# Fitting a helical minibinder to an ASCH domain

This site asked one small binder to handle two kinds of chemistry. Exposed aromatic and aliphatic side chains offered surface to bury, but they lay among charged groups and backbone atoms that are costly to strip of water without supplying a partner. The target was an ASCH domain-containing protein from an unclassified Leptolyngbya, and the binder had 66 residues, with two helices at the interface.

Target sequence: MKIITLHQPWASLIALGLKGYETRHWSTDYRGELLIHAAKTKATVETMAVFWNALVLAGVDRNQFLAFDSSDKAGRDVHPLHPQHTYGQIIAASNLTGCLKMTDRLIQEQTELERSVGFWEVGRFALRLDDVRPLPSPIPFKSRQGKLLDASGEIIGQLGRTV

Starting binder: RVLGLEFESFEEMERTVRRLAERLARRMARAWRRLMAMPRTPEVEAALDAVDQAEPDALDDGEDDD

The two are predicted to dock like this:
Amino acid sequence: MKIITLHQPWASLIALGLKGYETRHWSTDYRGELLIHAAKTKATVETMAVFWNALVLAGVDRNQFLAFDSSDKAGRDVHPLHPQHTYGQIIAASNLTGCLKMTDRLIQEQTELERSVGFWEVGRFALRLDDVRPLPSPIPFKSRQGKLLDASGEIIGQLGRTV
Amino acid sequence: RVLGLEFESFEEMERTVRRLAERLARRMARAWRRLMAMPRTPEVEAALDAVDQAEPDALDDGEDDD
């Protein structure tokens, strides 16, 4: 079982089901359970624009959009997958089912939404994430250097308690 | 409200977030193309990792470079 680290807002976008591929310049032969870890790096105004634009492209209504608006709410009243609640935590589980080298054809097949929440250029790689499941209780995790990290037995045990 | 900014309308907000997201995508594409033209050194590999994550220091500062 492996862990992948993403900066926000992309980790939350995966957990919300708005991003089906993680896009990287590297490939992997790993297939199987993949835990989604949100880095501690704070999202910026510019990166949060990706999050808000993704909600627009997904066609959410005003009430769904306002569920993420933190300007007039206490932090606990904002949607639990808003990036502000997720820094430094494993927030979702998934199944890594493919690693595709990007071609013009593959890029053209993606929705506008999918292209907007990833970095799609020929020669990069798309990691296909299936069966994405937000964790009911996010797990604090201290990241290390590496592209994919091994999940400890303690983390695996915590997942068994949250299922 | 959104982005820590107040907007006159939802339509204004939609246009603004689209513009900002598209600008970020262009910065990432420029950085990618520049790095891919370079020999693959440990420094270039680390920069590619940073571009994967849209890290500001790895992207061009919004100005064109050579």

Nothing here was measured; all structures and binding effects were computational predictions. Every mutation was in the binder, and each variant was built on the current lead, initially the starting design.

## The second helix and target His25

The first variant was Leu48Ile + Val51Asn. Leu48 had rested against target His25, and Val51 against target Phe119. What the pair did was reduce predicted binding. Ile48 kept its contact, but Asn51 only grazed the phenylalanine, and binder Glu45 and Asp49 lost their salt bridges to target Lys147. A polar amide may have suited the aromatic surface poorly, though neither mutation was tested alone.

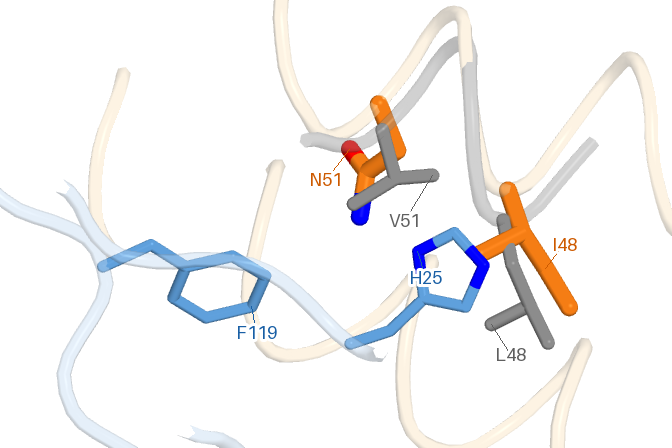
Leu48Ile + Val51Asn near target His25 and Phe119, with old side chains in gray, new ones in orange and target residues in blue. Here and below, any dashes link polar atoms that lie close in one sampled model; the text counts only contacts that most of the models share.

Glu45Gln + Asp52Leu replaced two acids. Both had hydrogen-bonded to target His25, with Glu45 also pairing with target Lys147 and Asp52 with target Arg124. Compared with the current lead, this binder showed a large loss of predicted affinity. It could not be placed reliably on the target, so its contacts were unknown. Removing both carboxylates probably dismantled a polar anchor.

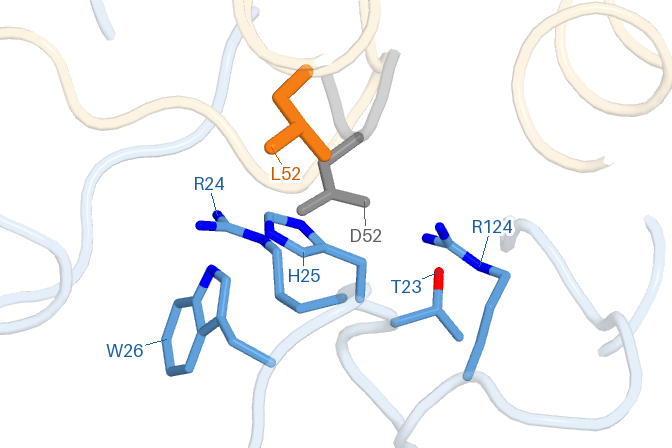
Asp52Leu, laid onto the earlier design's pose, near target Arg24, His25 and Arg124.

## The first helix over target Trp10 and Phe119

In Leu24Asp + Ala29Ile, the leucine had lain against target Trp10 and Thr47, and the alanine against target Phe119. The variant was predicted to perform far worse than the current lead. Ile29 still met the phenylalanine, but Asp24 made only glancing contacts, and the salt bridge from binder Arg33 to target Glu121 disappeared. A carboxylate beside a tryptophan and the target's acidic Glu46 was a plausible liability, although Ile29 may have contributed.

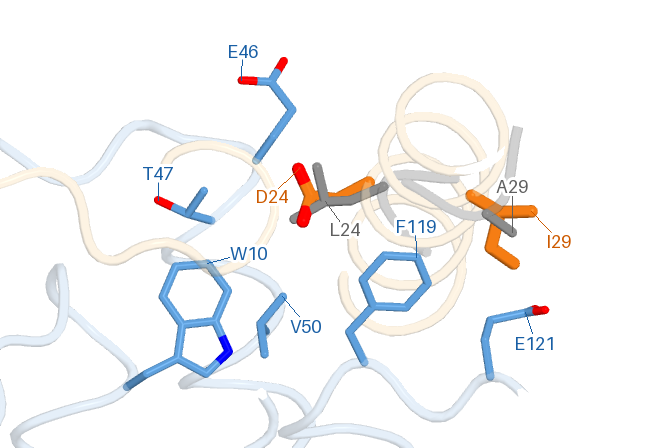
Leu24Asp + Ala29Ile near target Trp10, Glu46, Thr47 and Phe119.

Leu24Ala + Gln53Arg changed the same leucine along with a glutamine that had hydrogen-bonded to the backbone of target Thr5 and His7 and touched Leu6 between them. Together they weakened computed binding. Ala24 contacted target Glu46 instead of Trp10 and Thr47, while Arg53 held only target His7. Either the smaller hydrophobic surface or the lost amide could have been responsible.

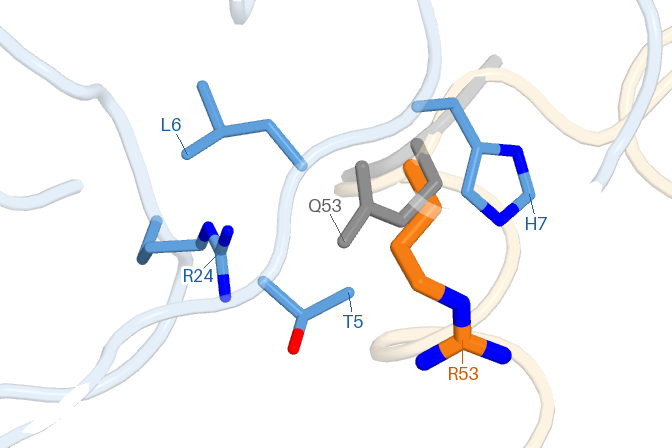
Gln53Arg near target Thr5, Leu6, His7 and Arg24.

Next came Ala25Tyr + Trp32Tyr. Ala25 had no consistent partner, whereas Trp32 had touched target His25, Phe119, Glu121 and Arg124. This binder gained predicted affinity and became the current lead. Tyr25 filled space by target Val50 and Phe119, hydrogen-bonding to target Trp10 and the backbone of Ser116 and Gly118. Tyr32 kept the tryptophan's partners except the histidine. Tyrosine's ring and hydroxyl plausibly suited this mixed surface, but the pairing left the credit unassigned.

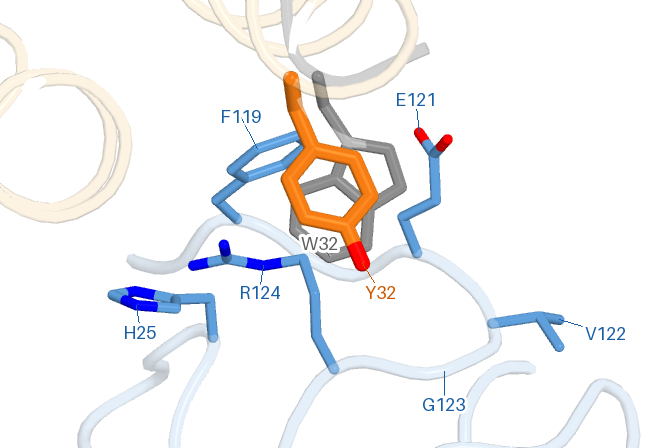
Trp32Tyr near target His25, Phe119, Glu121 and Arg124.

## The amino-terminal end and its neighbors

Leu3Phe + Leu48Asn altered a leucine lying across target Val45, Met48, Ala49 and Trp52, and another beside target His25. The variant was computed to be on a par with the current lead and was not kept. Phe3 retained target Val45 and Trp52, and Asn48 still met the histidine. Neither position seemed to require leucine specifically.

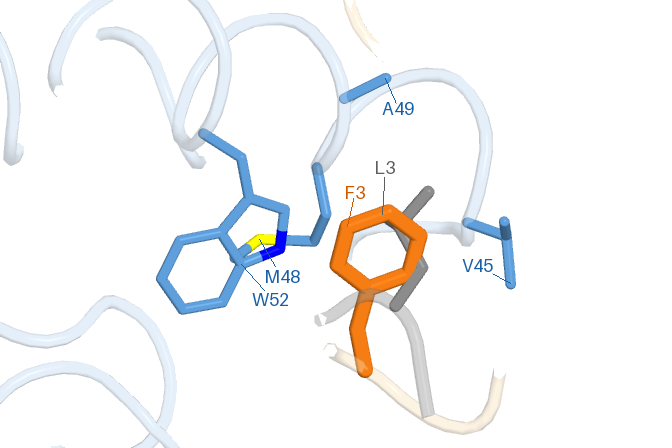
Leu3Phe near target Val45, Met48, Ala49 and Trp52.

Arg1Met replaced a residue that had only brushed target Leu66, Ala67 and Asp69. The mutation boosted predicted binding and was carried forward. Met1 had no lasting target contact, so the contacts did not explain the gain. Shedding a positive charge may have helped, since Arg1 had been near target Arg62 in the starting model.

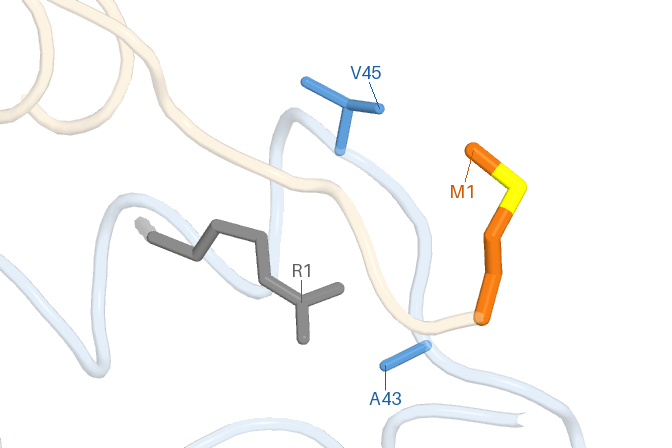
Arg1Met, with the old binder laid onto the new pose, near target Ala43 and Val45.

In Val2Ser + Met13Phe, the valine by then had no regular partner, while the methionine touched target Val56 and Arg62. Predicted affinity was essentially unchanged, and the lead stayed. Ser2 skimmed target Asp69, and Phe13 added target Trp52 to the methionine's contacts. Apparently this patch accepted a ring without clearly rewarding it.

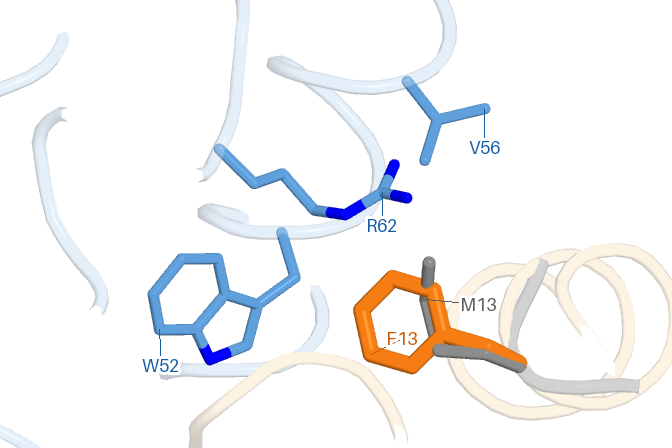
Met13Phe near target Trp52, Val56 and Arg62.

## Along the two helical faces

Phe10Leu + Tyr25Ala removed one ring lying against target Arg62 and another bonded to target Trp10, Ser116 and Gly118. In the predictions this form performed about as well as the current lead, which was retained. Leu10 hardly reached the arginine, Ala25 lost the tyrosine's whole network, and binder Arg23 gained a salt bridge to target Glu46. Thus Tyr25 seemed less essential than its contacts suggested. Tyr32 might have supplied the earlier gain, or other changes might have compensated here.

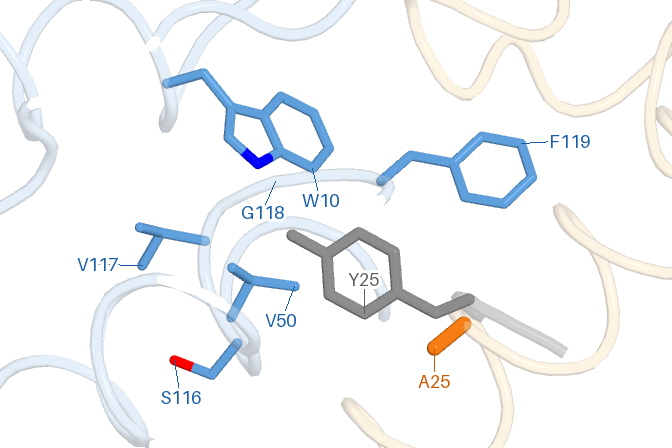
Tyr25Ala near target Trp10, Val50, Ser116, Gly118 and Phe119.

Asp49Ser removed an acid paired with target Lys147. It left predicted binding about as it was and was not adopted. Ser49 made only slight contact with target His25. Binder Glu45 also paired with that lysine, perhaps making this salt bridge redundant.

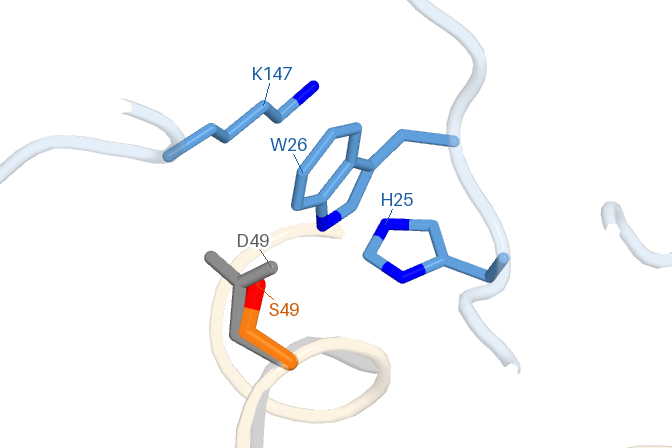
Asp49Ser near target His25, Trp26 and Lys147.

Ala29Lys + Arg33Lys changed the alanine against target Phe119 and the arginine paired with target Glu121. Computed affinity showed no real change, so the lead stood. Both lysines formed salt bridges with the glutamate, and Lys29 still touched the phenylalanine. Additional pairing with a single carboxylate probably offered little.

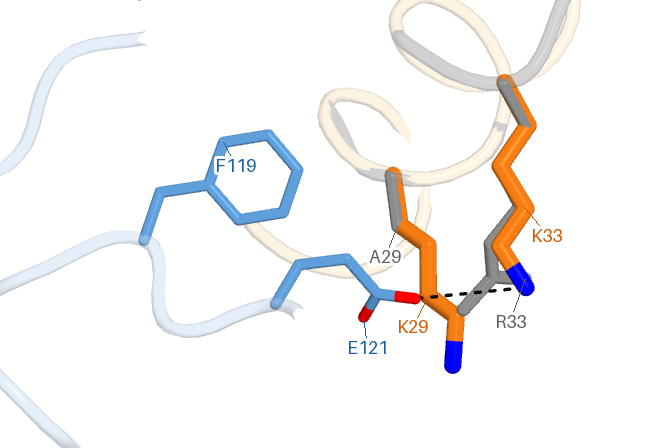
Ala29Lys + Arg33Lys near target Phe119 and Glu121.

## Around target Trp10

In Val51Glu + Ala54Ile, the valine had been just within reach of target Phe119, and the alanine had sat against target Trp10. The variant was predicted to fare far worse than the current lead. Glu51 found no stable partner, Ile54 contacted target Arg24 instead of the tryptophan, and binder Gln53 lost target Thr5 and Leu6. The bulkier isoleucine may have displaced this segment, though the new charge could also have mattered.

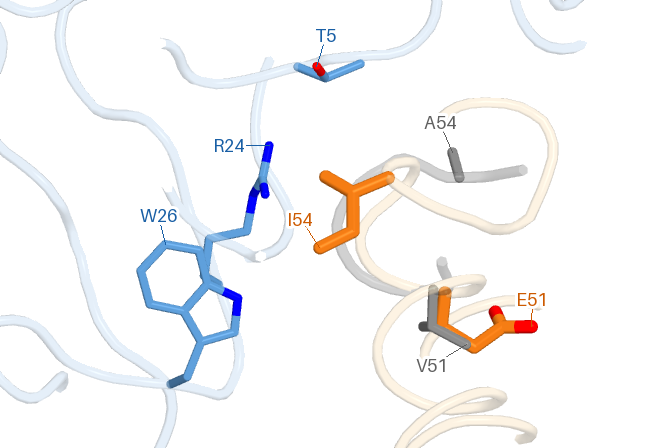
Val51Glu + Ala54Ile, with the old binder laid onto the new pose, near target Thr5, Arg24 and Trp26.

Leu24Ile + Val51Met made hydrophobic swaps at the leucine against target Trp10 and Thr47 and the valine near target Phe119. The pair sharply reduced predicted binding. Ile24 kept the leucine's partners and added target Glu46, and Met51 met the phenylalanine, yet binder Gln53 again lost target Thr5 and Leu6. Altered branching or length may have shifted the helices, suggesting that shape mattered as well as hydrophobicity.

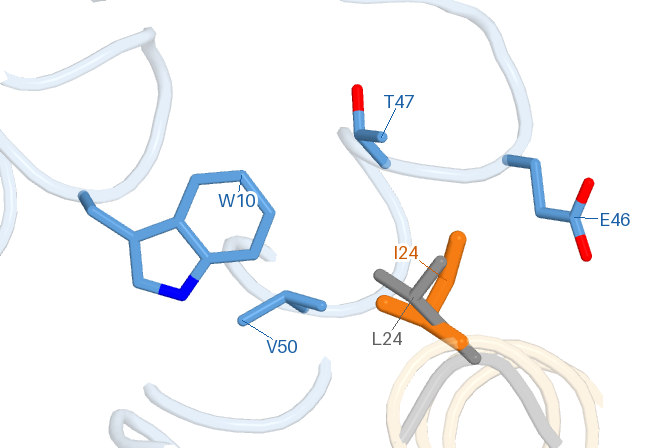
Leu24Ile near target Trp10, Glu46, Thr47 and Val50.

Leu24Arg changed only that leucine against target Trp10 and Thr47. Relative to the current lead, the binder lost predicted affinity. Arg24 of the binder kept both contacts and reached target Glu46, but neighboring binder Tyr25 lost its hydrogen bonds to target Trp10 and Ser116. This isolated a preference for leucine, probably one of fit, consistent with the paired aspartate, alanine and isoleucine variants.

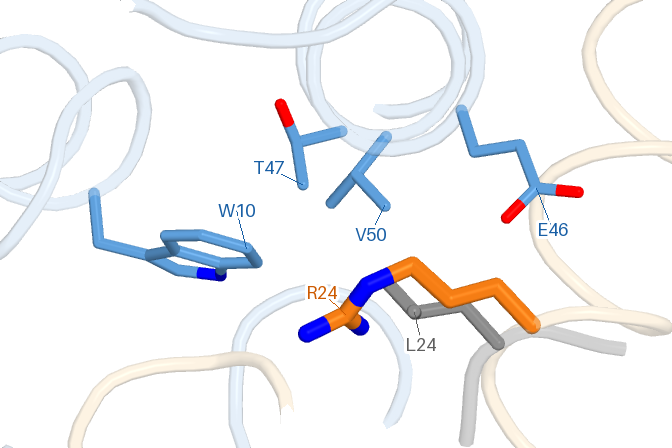
Leu24Arg near target Trp10, Glu46, Thr47 and Val50.

## The rim of the interface

Met1Trp replaced the terminal methionine, which had no persistent target contact. The tryptophan form was computed to perform worse than the current lead. Trp1 merely brushed target Leu66, which did not explain the loss. Being uncharged was evidently not enough at this position.

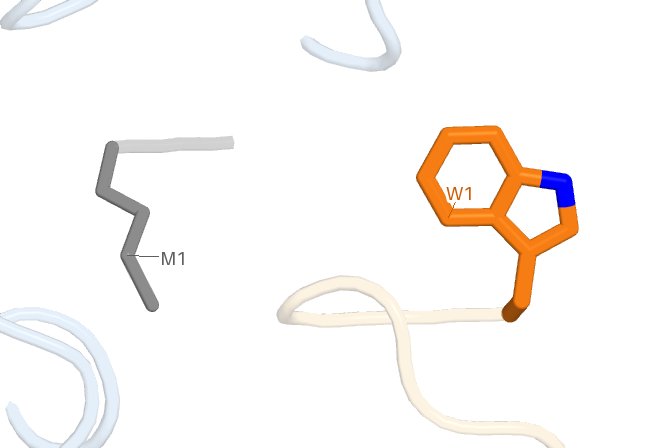
Met1Trp, with the old binder laid onto the new pose and no target residue close enough to draw.

Arg18Glu reversed the charge of a residue in marginal contact with target Asn53 and Glu112. Predicted binding stayed about the same, and the lead was unchanged. Glu18 sat near the like-charged target Glu112, where surrounding water may have softened the repulsion.

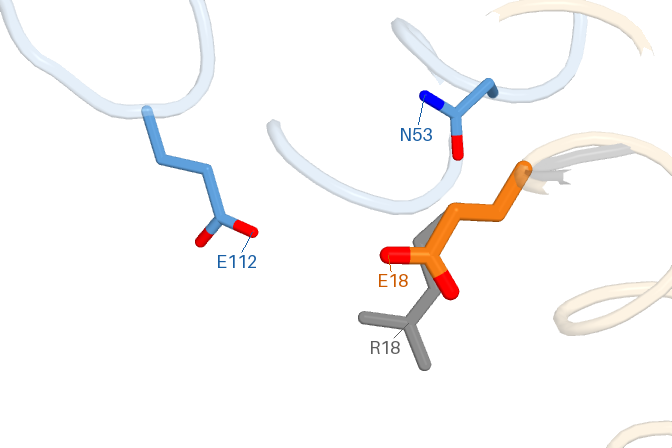
Arg18Glu near target Asn53 and Glu112.

## What the target wanted

The best design carried Arg1Met + Ala25Tyr + Trp32Tyr. It was predicted to bind far better than the start, with a confidently modelled interface.

Final binder: MVLGLEFESFEEMERTVRRLAERLYRRMARAYRRLMAMPRTPEVEAALDAVDQAEPDALDDGEDDD

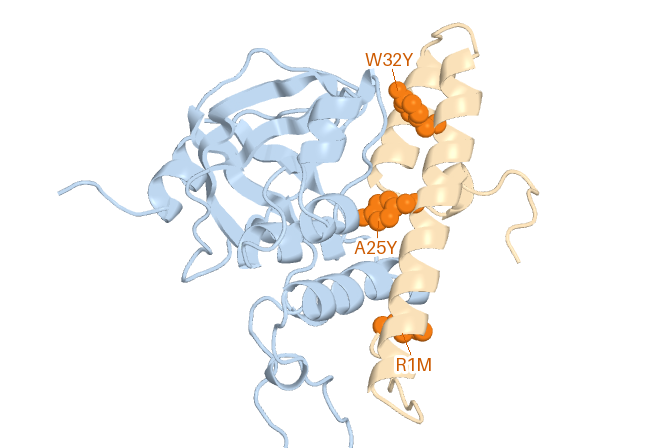
The final complex, with the target in pale blue, the binder in pale orange and side chains differing from the start as orange spheres.

The predictions favored a hydrophobic face on the first helix, with binder Leu24 against target Trp10 and Thr47. Binder Val17 and Met28, never varied, extended that face to target Trp52 and Phe119. Tyrosines at binder positions 25 and 32 helped as a pair, though Tyr25 appeared dispensable. Methionine was preferred to arginine or tryptophan at binder position 1, for unclear reasons.

On and just beyond the second helix, the predictions favored keeping binder Glu45 and Asp52 as acids around target His25, Lys147 and Arg124. They also favored binder Gln53 as an amide against the target backbone, flanked by the small Val51 and Ala54, although all this evidence came from paired mutations. Binder positions 18 and 49 tolerated change, and extra salt bridges or aromatic contacts did not reliably help. The changes to avoid were replacing Leu24, removing both anchoring acids, and adding bulk or polarity at position 51 or bulk at position 54.